Q: The target is a bacterial KTSC domain-containing protein: MRRKPVNSASVRSIGWQDGTLEVEFVSGDVYQYFEVSEFTYAALVRSDSIGRFINTRIKPHHDFKEV

The starting binder is an antibody Fv, numbered sequentially along each chain: VH: QVHLQQSGAELLRPGTSVKMSCKASGYIDDFYEIGWTKQRPGHGLEWIGDIFIEVELGNYNEKFKGKATLTADKSSSTAYMQFSSLTSEDSAIYYCARDSDGESGGTNYAYWGQGTSVTVSS VL: DIILTQDELSNPVTSGESVSISCRSSKSRLYSNVKKKFNWFLQRPGQSPQLLIYLVSNRVSGVSDRFSGSGSGTDFTLEISRVKAEDVGVYYCQQRRRDRSTFGGGTKLEIK

Structure prediction before any mutation:
Amino acid sequence: MRRKPVNSASVRSIGWQDGTLEVEFVSGDVYQYFEVSEFTYAALVRSDSIGRFINTRIKPHHDFKEV
Amino acid sequence: QVHLQQSGAELLRPGTSVKMSCKASGYIDDFYEIGWTKQRPGHGLEWIGDIFIEVELGNYNEKFKGKATLTADKSSSTAYMQFSSLTSEDSAIYYCARDSDGESGGTNYAYWGQGTSVTVSS
Amino acid sequence: DIILTQDELSNPVTSGESVSISCRSSKSRLYSNVKKKFNWFLQRPGQSPQLLIYLVSNRVSGVSDRFSGSGSGTDFTLEISRVKAEDVGVYYCQQRRRDRSTFGGGTKLEIK
């Protein structure tokens, strides 16, 4: 999946395609989160903290896998 | 504890607009969303849309695009919904609702406001 | 797109009976490898809706264990054992996917 770099202490890049959010963490770990709407992705991209948004609005609400 | 306080009842004429509010208190997470539903007398619940308060980004049921406008004031933790071009079909109770703080793995619409009654009469 | 159909209860129930409320979804394959966001609400007369069950079968903290949810595919059920006067109201199912919600038409529970 194509990802774009982001300005975050914990996240290096994020991408979204067909309901799947892909997150590359600064550790190098890559996770996919499922059933993420385009609406939620737009809110994530616009948020003032991508890392905090992921921890509060993505991780608790979406199934995931490491890739 | 999350609490949602909605604005008071409205009596309005056809063709006018109304703007109602939903103030959230108790939980301080900036990234929550407020959902809105419509309930006409003798009818069920109908989803209107959701809004992320922090970024003022709305997500609408297609039926309400152009009719409903969702806005927010992040500093007061208040969501707003405006209806335009009112008709008698818009007479309903309108509820706002919010998710839990995420502890339950995505519990949606866990907290509800008391509702705003809108009556449109000629 | 998704339509939720709830059946009516044909008669008021007797206090202490058990009742089943059904809800059918028009689409099942929207729930591939993730948990289905399917909820049940009770709206008592003159009150706001109250969330009872989330994620098909999880009771909200403080909700009586007389309530249980189940279902798979397109068919979902709310079971209420030992029905009490406080259970009177309209029960709504809700399905959410990608932040879009649909509610069922409601099922009214009355006690004779």
């Amino acid at each position: 999946m194509r990802r774009k770099p982001v300005n975050s202490a914990s996240v290096r890049s994020i991408g979204w395609q067909d309901g799947t959010l892909e997150v590359e963490f600064v550790s190098g770990d890559v996770y996919q989160y499922f059933e993420v709407s385009e609406f939620t992705y737009a809110a994530l991209v616009r948020s003032d903290s991508i890392g905090r948004f992921i921890n509060t609005r993505i991780k608790p609400h979406h199934d995931f896998k490491e890739v | 504890q999350v609490h949602l306080q909605q604005s008071g009842a409205e009596l309005l004429r056809p063709g006018t607009s109304v703007k109602m509010s939903c103030k959230a208190s108790g939980y301080i997470d900036d990234f929550y969303e407020i959902g809105w539903t419509k309930q006409r007398p003798g009818h069920g619940l109908e989803w209107i849309g959701d809004i992320f308060i922090e970024v003022e980004l709305g997500n609408y049921n297609e039926k309400f695009k152009g009719k409903a406008t969702l806005t927010a004031d992040k500093s007061s933790s208040t969501a707003y919904m405006q209806f335009s071009s009112l008709t008698s079909e818009d007479s309903a109770i309108y509820y706002c609702a919010r998710d839990s703080d995420g502890e339950s793995g995505g519990t949606n619409y866990a907290y509800w406001g008391q509702g705003t009654s809108v009556t449109v009469s000629s | 797109d998704i339509i939720l159909t709830q059946d009516e209860l044909s008669n008021p129930v007797t206090s202490g009976e058990s009742v089943s409320i059904s809800c059918r979804s028009s689409k099942s394959r929207l729930y591939s490898n993730v948990k289905k966001k399917f909820n049940w609400f009770l709206q008592r007369p003159g009150q706001s809706p109250q969330l009872l069950i989330y994620l098909v079968s999880n009771r909200v903290s403080g909700v009586s264990d007389r309530f249980s949810g189940s279902g798979s595919g397109t068919d979902f059920t709310l079971e209420i054992s030992r029905v009490k006067a406080e259970d009177v109201g309209v029960y709504y199912c809700q399905q959410r996917r990608r932040d879009r919600s649909t509610f069922g038409g409601g099922t009214k529970l009355e006690i004779k």

What is the site like?

A: The target's helices present hydrophobic Phe39, Ala43 and Phe53 alongside Arg46, Arg52 and Arg57. Its loops supply acidic Glu35 and Asp48 and the stretch from Pro60 to Asp63. All structures and binding outcomes here are computed predictions, not measurements. Each mutant is built on and compared with the reference, the best design so far.

Q: What does heavy-chain Phe31Gln + light-chain Asp99Thr do?

A: Phe31 lies against target Ser47, Arg52, Phe53 and Arg57, while Asp99 hydrogen-bonds to target Ser37 and Thr40. The pair is expected to reduce affinity. No reliable pose emerges, but losing either the hydrophobic ring or the carboxylate could be responsible.

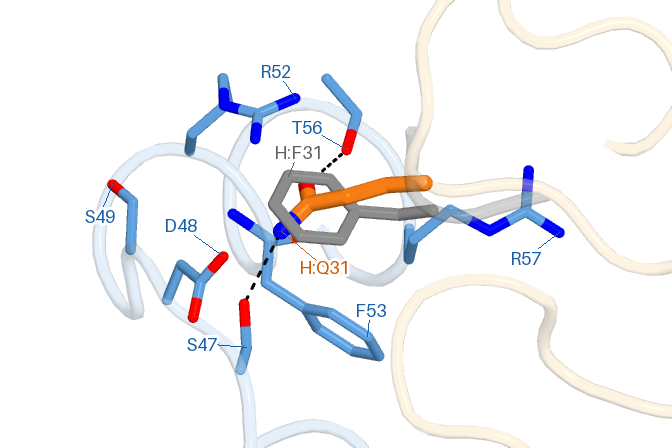
Heavy-chain Phe31Gln, old side chain gray and new orange, with target Arg52, Phe53 and Arg57 in blue. The close-ups each come from a single predicted structure, whose polar contacts are dashed; the text counts only contacts that most of the models share.

Q: And heavy-chain Gly102Glu + light-chain Arg98Thr?

A: Gly102 grazes target Pro60. Arg98 forms a salt bridge with target Glu35 and a hydrogen bond to the target's Asp18 backbone. This mutant is predicted to diminish binding. Glu102 rests on target Thr56, but short, neutral Thr98 only brushes target Glu35 and Ser37, so the missing charge pair is the likelier cause.

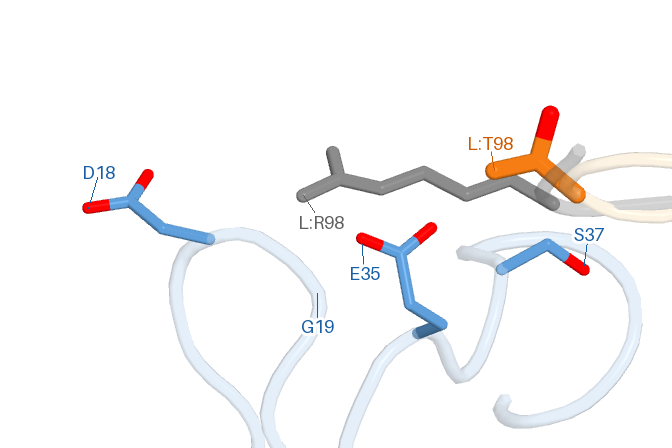
Light-chain Arg98Thr with target Asp18, Glu35 and Ser37.

Q: How does heavy-chain Phe31Ile + Tyr32Asn + Asn59Phe fare?

A: Phe31 sits against target Arg52, Phe53 and Arg57, Tyr32 skims that Arg57, and Asn59 leans on target Phe39. The combination is computed to be strongly unfavorable. Without a dependable pose, no single replacement can be blamed.

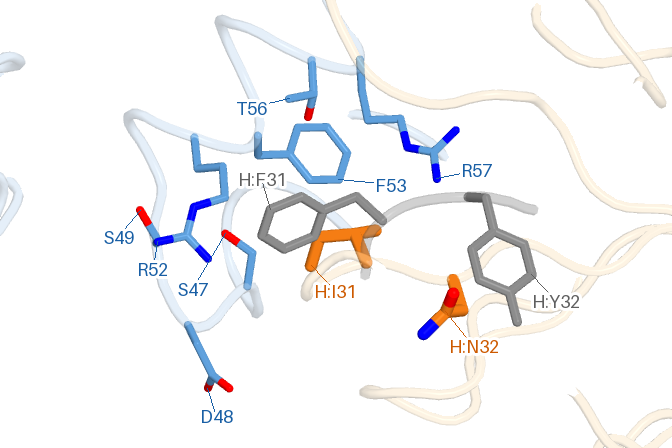
Heavy-chain Phe31Ile + Tyr32Asn with target Arg52, Phe53 and Arg57.

Q: What about heavy-chain Val55His + Gly105Leu with light-chain Val34Ile?

A: Val55 nestles against target Ala43 and Arg46, Gly105 grazes target Pro60 and His61, and Val34 contacts target Phe34 and Glu35. Together they are expected to reduce affinity sharply. The pose is uncertain; each replacement adds bulk, so crowding is possible.

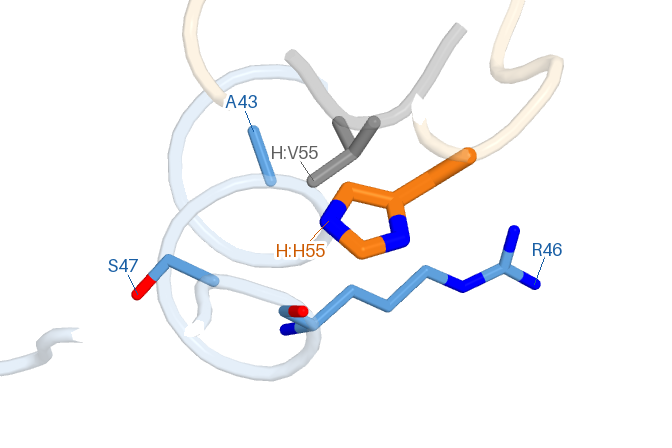
Heavy-chain Val55His with target Ala43, Arg46 and Ser47.

Q: What follows from light-chain Asn33Ile + Arg98Gln + Asp99Gln?

A: Asn33 brushes target Phe34 and Asp63, Arg98 pairs with target Glu35, and Asp99 hydrogen-bonds to target Ser37 and Thr40. The set is predicted to diminish binding. All the new side chains make only glancing contact. Light-chain Lys35 and Lys37 gain hydrogen bonds, apparently too little to offset those lost from CDR-L3.

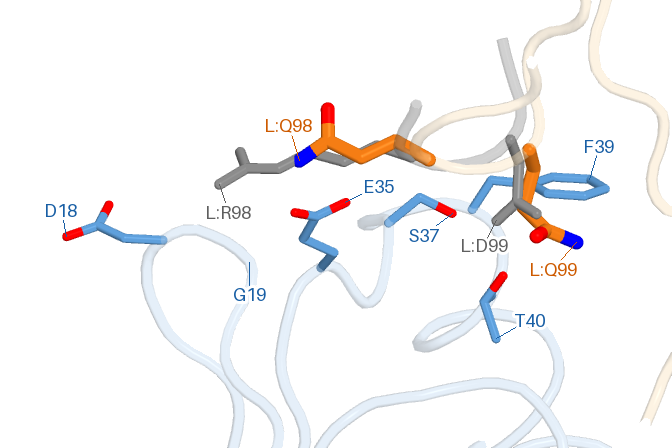
Light-chain Arg98Gln + Asp99Gln with target Glu35, Ser37 and Thr40.

Q: And heavy-chain Asp29Phe + Glu54Thr?

A: Asp29 lightly touches target Thr56, and Glu54 sits near the like charge of target Asp48. The pair is computed to be highly unfavorable. No trustworthy pose explains it, though any relief of repulsion is evidently not enough.

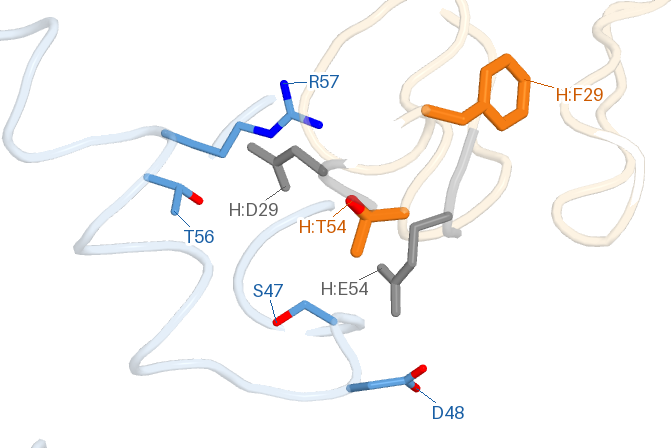
Heavy-chain Asp29Phe + Glu54Thr with target Asp48 and Thr56.

Q: What happens with heavy-chain Asp50Tyr + Val55Tyr and light-chain Asn33Gly?

A: Asp50 skims target Phe39, Val55 rests on target Ala43 and Arg46, and Asn33 grazes target Phe34 and Asp63. This mutant is predicted to diminish binding greatly. Its placement is unresolved, but the tyrosines may be too large beside the target's helix.

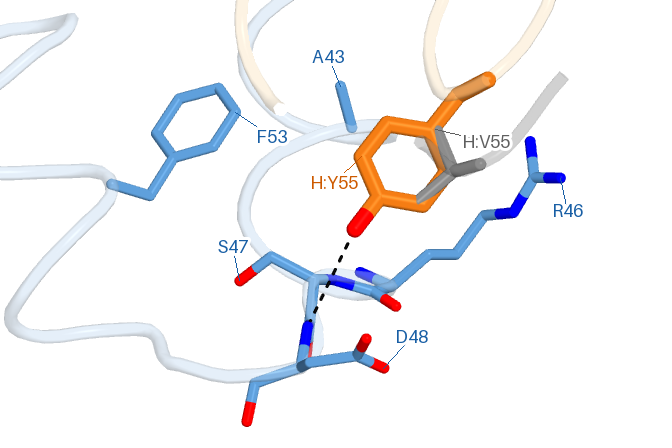
Heavy-chain Val55Tyr with target Ala43, Arg46 and Phe53.

Q: How does heavy-chain Phe31Ile + Phe52Trp compare?

A: Phe31 covers target Ser47, Arg52, Phe53 and Arg57; Phe52 covers target Phe39, Ala43 and Phe53. The pair is expected to enhance affinity greatly and becomes the reference. Ile31 stays on target Arg52 and Phe53, while the broader Trp52 ring also reaches target Arg57. Heavy-chain Glu54 gains a hydrogen bond to target Ser47, and heavy-chain Asp101 takes over from Glu33 in pairing with target Arg57. Shrinking one side chain while enlarging the other may improve the fit, though neither earns the credit alone.

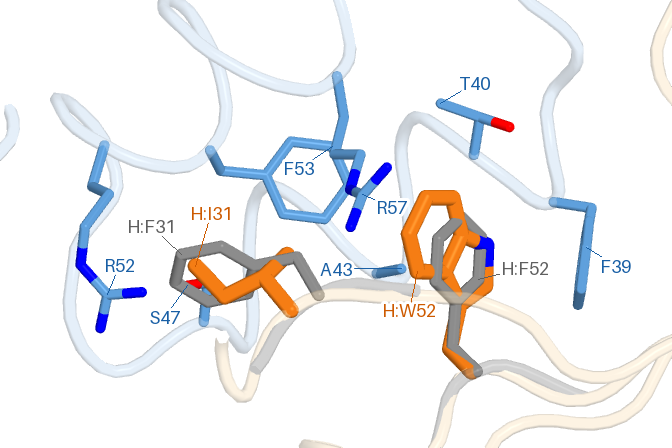
Heavy-chain Phe31Ile + Phe52Trp with target Phe39, Ala43, Phe53 and Arg57.

Q: What about heavy-chain Ile31Phe + Gly102Ser with light-chain Asp99Pro?

A: Ile31 contacts target Arg52 and Phe53, Gly102 brushes target Thr56 and Pro60, and Asp99 bonds to target Ser37 and Thr40. The result is computed to be very unfavorable. With no reliable pose, the causes are guesses: Phe31 might crowd Trp52, and proline cannot make aspartate's side-chain hydrogen bonds.

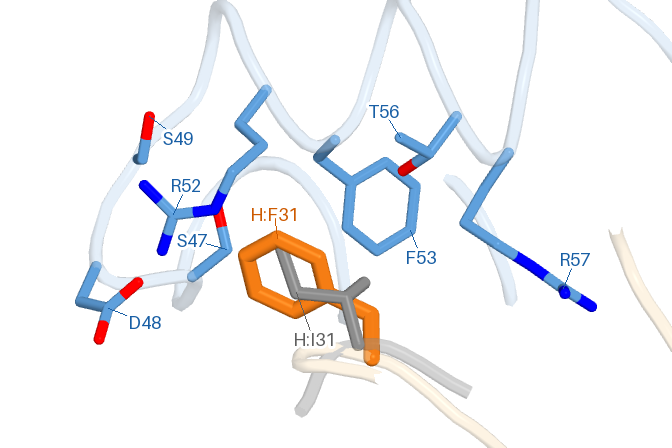
Heavy-chain Ile31Phe with target Arg52, Phe53 and Arg57.

Q: And heavy-chain Ser104Lys with light-chain Tyr31Asn + Lys35Arg?

A: Ser104 and Tyr31 have no lasting target contact. Lys35 lies along target His62 and Asp63 and hydrogen-bonds to target Pro60 and Asp63. This mutant is predicted to boost binding and becomes the reference. Arg35 keeps those contacts and adds a salt bridge to target Asp63, while Lys104 and Asn31 remain unengaged. Arginine's broad guanidinium group plausibly suits that carboxylate, but contacts also shift elsewhere, with heavy-chain Trp52 reaching target Thr40.

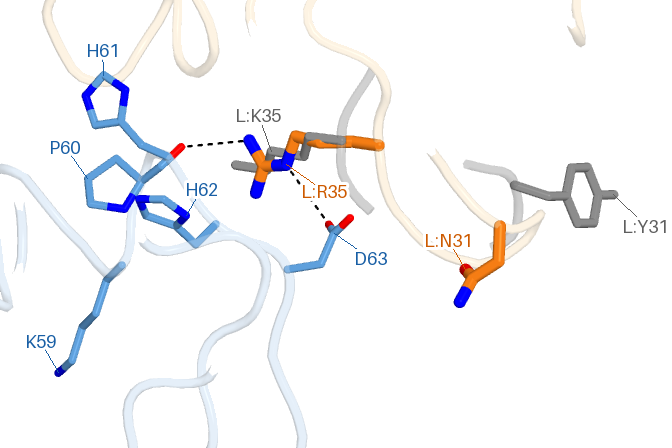
Light-chain Tyr31Asn + Lys35Arg with target Pro60, His62 and Asp63.

Q: What does heavy-chain Ile34Met + Gly102Glu + Glu103Pro do?

A: Of these, only Gly102 meets the target, grazing Pro60. The set is expected to enhance affinity and is carried forward as the reference. Pro103 now skims target Pro60, while Met34 and Glu102 make no stable contact. The contacts do not explain the gain; proline might stiffen CDR-H3.

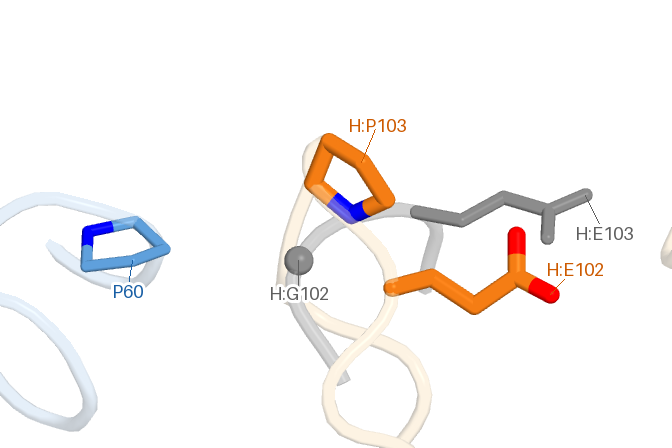
Heavy-chain Gly102Glu + Glu103Pro with target Pro60.

Q: How does heavy-chain Ile31Leu + Gly58Ser with light-chain Arg35Leu fare?

A: Ile31 rests on target Arg52 and Phe53, Gly58 brushes target Phe39, and Arg35 binds target Pro60 and Asp63. The mutant is predicted to diminish binding markedly. Leu31 and Ser58 keep similar contacts, but Leu35 retains only a backbone hydrogen bond to target Asp63. Losing arginine's polar interactions probably matters, although heavy-chain Trp52 and Glu54 also lose contacts.

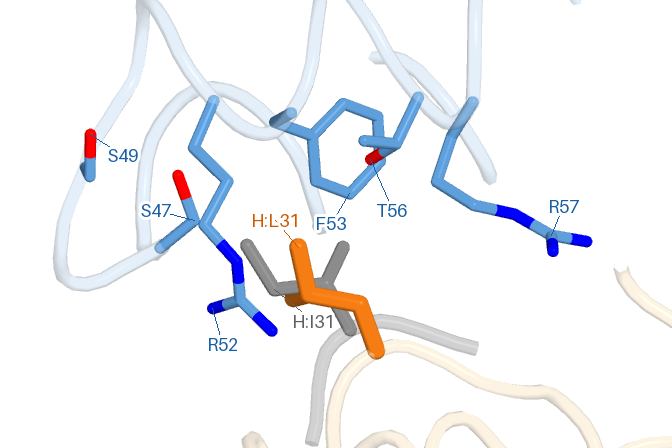
Heavy-chain Ile31Leu with target Arg52 and Phe53.

Q: And heavy-chain Trp52Met with light-chain Arg98Asn + Asp99Met?

A: Trp52 spans target Phe39, Thr40, Ala43, Phe53 and Arg57. Arg98 pairs with target Glu35, and Asp99 bonds to target Ser37 and Thr40. This is computed to be strongly unfavorable. No convincing pose remains, perhaps because aromatic packing and polar anchors disappear together.

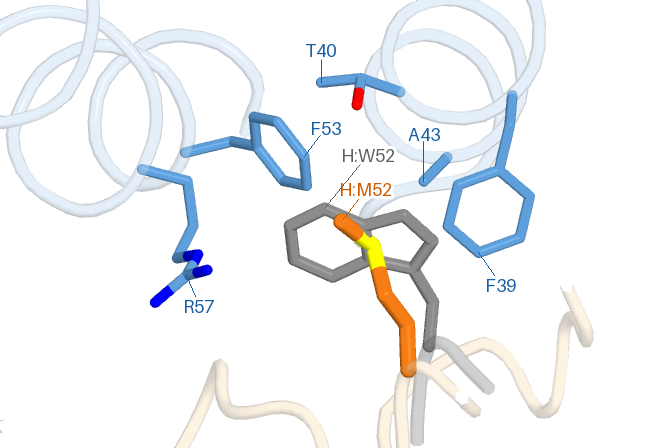
Heavy-chain Trp52Met with target Phe39, Ala43, Phe53 and Arg57.

Q: What about heavy-chain Gly106His with light-chain Arg35Thr + Arg98Lys?

A: Gly106 hydrogen-bonds through its backbone to target His61, while Arg35 and Arg98 pair with target Asp63 and Glu35 respectively. These replacements are expected to reduce affinity substantially. His106 leans on target His61 without the hydrogen bond, Thr35 disengages, and Lys98 merely grazes target Ser37. Both salt bridges vanish, suggesting that positive charge alone cannot stand in for Arg98.

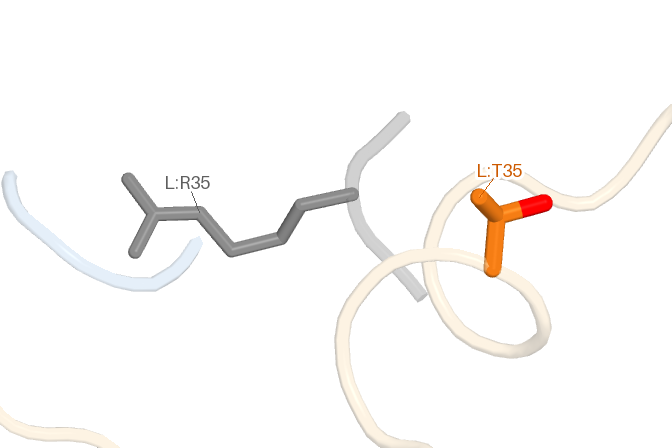
Light-chain Arg35Thr, with the old binder laid onto the new pose and no target residue near enough to draw.

Q: What comes of heavy-chain Asn59Asp with light-chain Leu30Thr + Lys37Arg?

A: Asn59 touches target Phe39, Leu30 touches target Glu35, and Lys37 hydrogen-bonds to the target's His61 backbone. Predicted binding is about unchanged, so the reference stays. Asp59 keeps its contact, Thr30 loses its own, and Arg37 retains the backbone bond while adding one to target His62. Gains and losses may cancel.

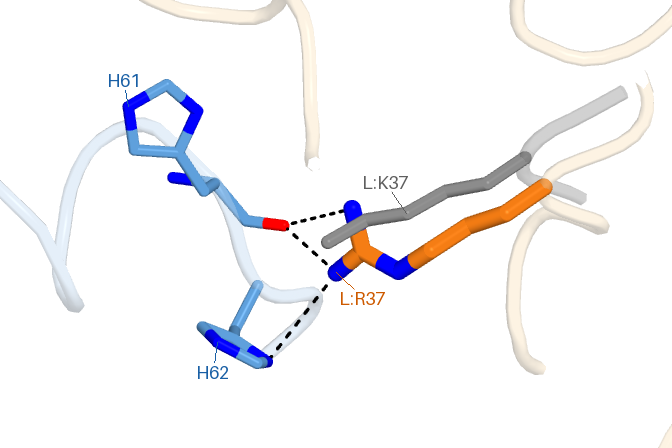
Light-chain Lys37Arg with target His61 and His62.

Q: And heavy-chain Val55Ile with light-chain Leu30His + Lys37Ser?

A: Val55 sits against target Ala43 and Arg46, with a backbone hydrogen bond to the latter. Leu30 contacts target Glu35, and Lys37 bonds to target His61. The mutant is predicted to diminish binding steeply. Ile55 keeps the packing without the hydrogen bond, His30 and Ser37 disengage, and light-chain Arg98 loses its salt bridge. Serine is probably too short to replace lysine, but the losses are widespread.

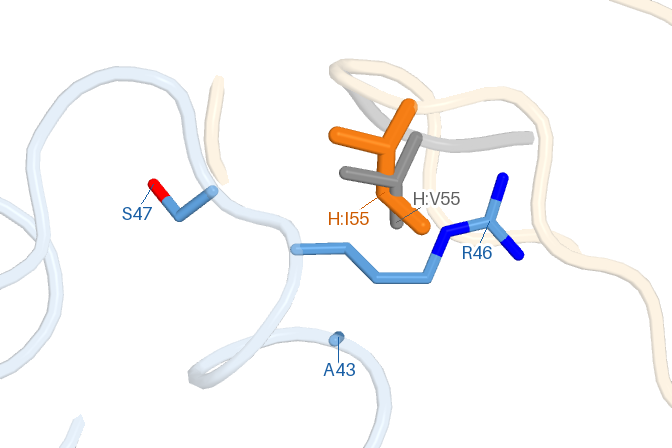
Heavy-chain Val55Ile with target Ala43 and Arg46.

Q: How does heavy-chain Trp52Ile + Glu54Leu + Gly106Val compare?

A: Trp52 covers the patch around target Phe39 and Phe53, Glu54 hydrogen-bonds to target Ser47 and the Asp48 backbone, and Gly106 bonds to target His61. The set is computed to be highly unfavorable. The pose is unreliable; plausibly isoleucine covers too little surface, and leucine cannot supply glutamate's hydrogen bonds.

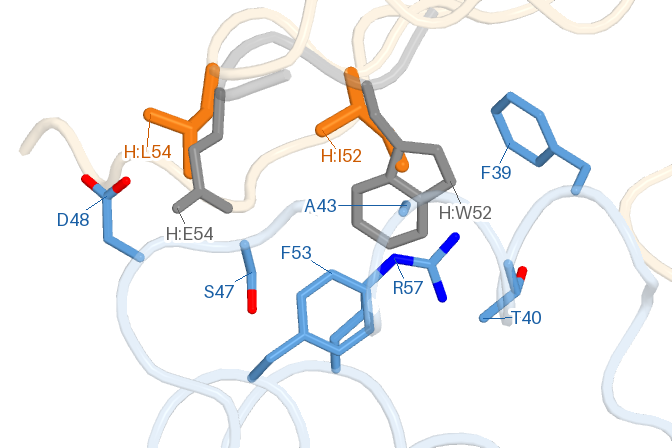
Heavy-chain Trp52Ile + Glu54Leu with target Phe39, Ser47, Asp48 and Phe53.

Q: What does heavy-chain Ile31Asn + Asp99Lys + Gly105Pro do?

A: Ile31 lies on target Arg52 and Phe53, this chain's Asp99 pairs with target Arg57, and Gly105 skims target Pro60 and His61. The combination is expected to reduce affinity severely. No firm pose emerges, but lysine would turn an attraction into repulsion, and asparagine offers less hydrophobic surface.

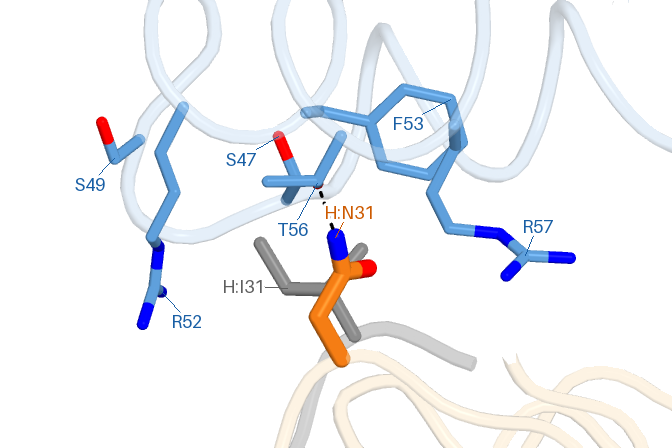
Heavy-chain Ile31Asn with target Arg52, Phe53 and Arg57.

Q: Which design is best overall?

A: It carries heavy-chain Phe31Ile + Ile34Met + Phe52Trp + Gly102Glu + Glu103Pro + Ser104Lys and light-chain Tyr31Asn + Lys35Arg. With a confidently modelled interface, it is predicted to boost binding greatly over the start: VH: QVHLQQSGAELLRPGTSVKMSCKASGYIDDIYEMGWTKQRPGHGLEWIGDIWIEVELGNYNEKFKGKATLTADKSSSTAYMQFSSLTSEDSAIYYCARDSDEPKGGTNYAYWGQGTSVTVSS VL: DIILTQDELSNPVTSGESVSISCRSSKSRLNSNVRKKFNWFLQRPGQSPQLLIYLVSNRVSGVSDRFSGSGSGTDFTLEISRVKAEDVGVYYCQQRRRDRSTFGGGTKLEIK

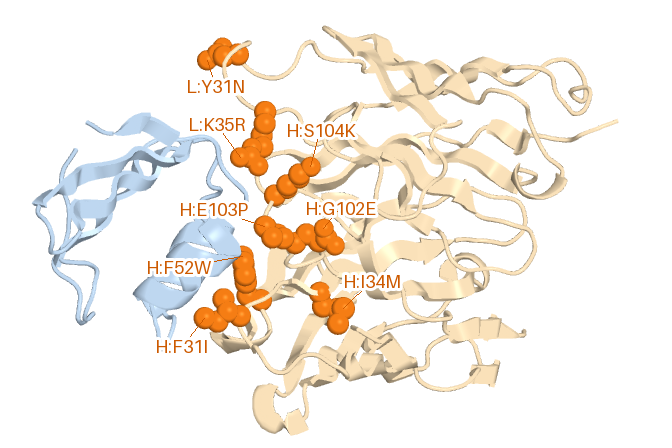
The whole final complex, target pale blue and binder pale orange, with side chains that differ from the start as orange spheres.

Q: What does this target want from a binder?

A: The predictions favor a hydrophobic center ringed by matched charges, though the replacements come in groups and individual roles are inferred. On the heavy chain, that means a broad aromatic Trp52 paired with compact Ile31 over target Phe39 and Phe53, with small Val55 and Leu57 against target Ala43. Acidic heavy-chain Asp29 and Asp30 meet target Arg52, heavy-chain Asp99 meets target Arg57, and heavy-chain Glu54 hydrogen-bonds to target Ser47.

On the light chain, they favor Arg35 for target Asp63, Arg97 and Arg98 for target Glu35, Asp99 for target Ser37 and Thr40, and lysine or arginine at position 37 for the target's His61 backbone. They disfavor mutants that remove or reverse these charges, shrink heavy-chain Trp52, enlarge heavy-chain Val55, or replace heavy-chain Gly105 or Gly106.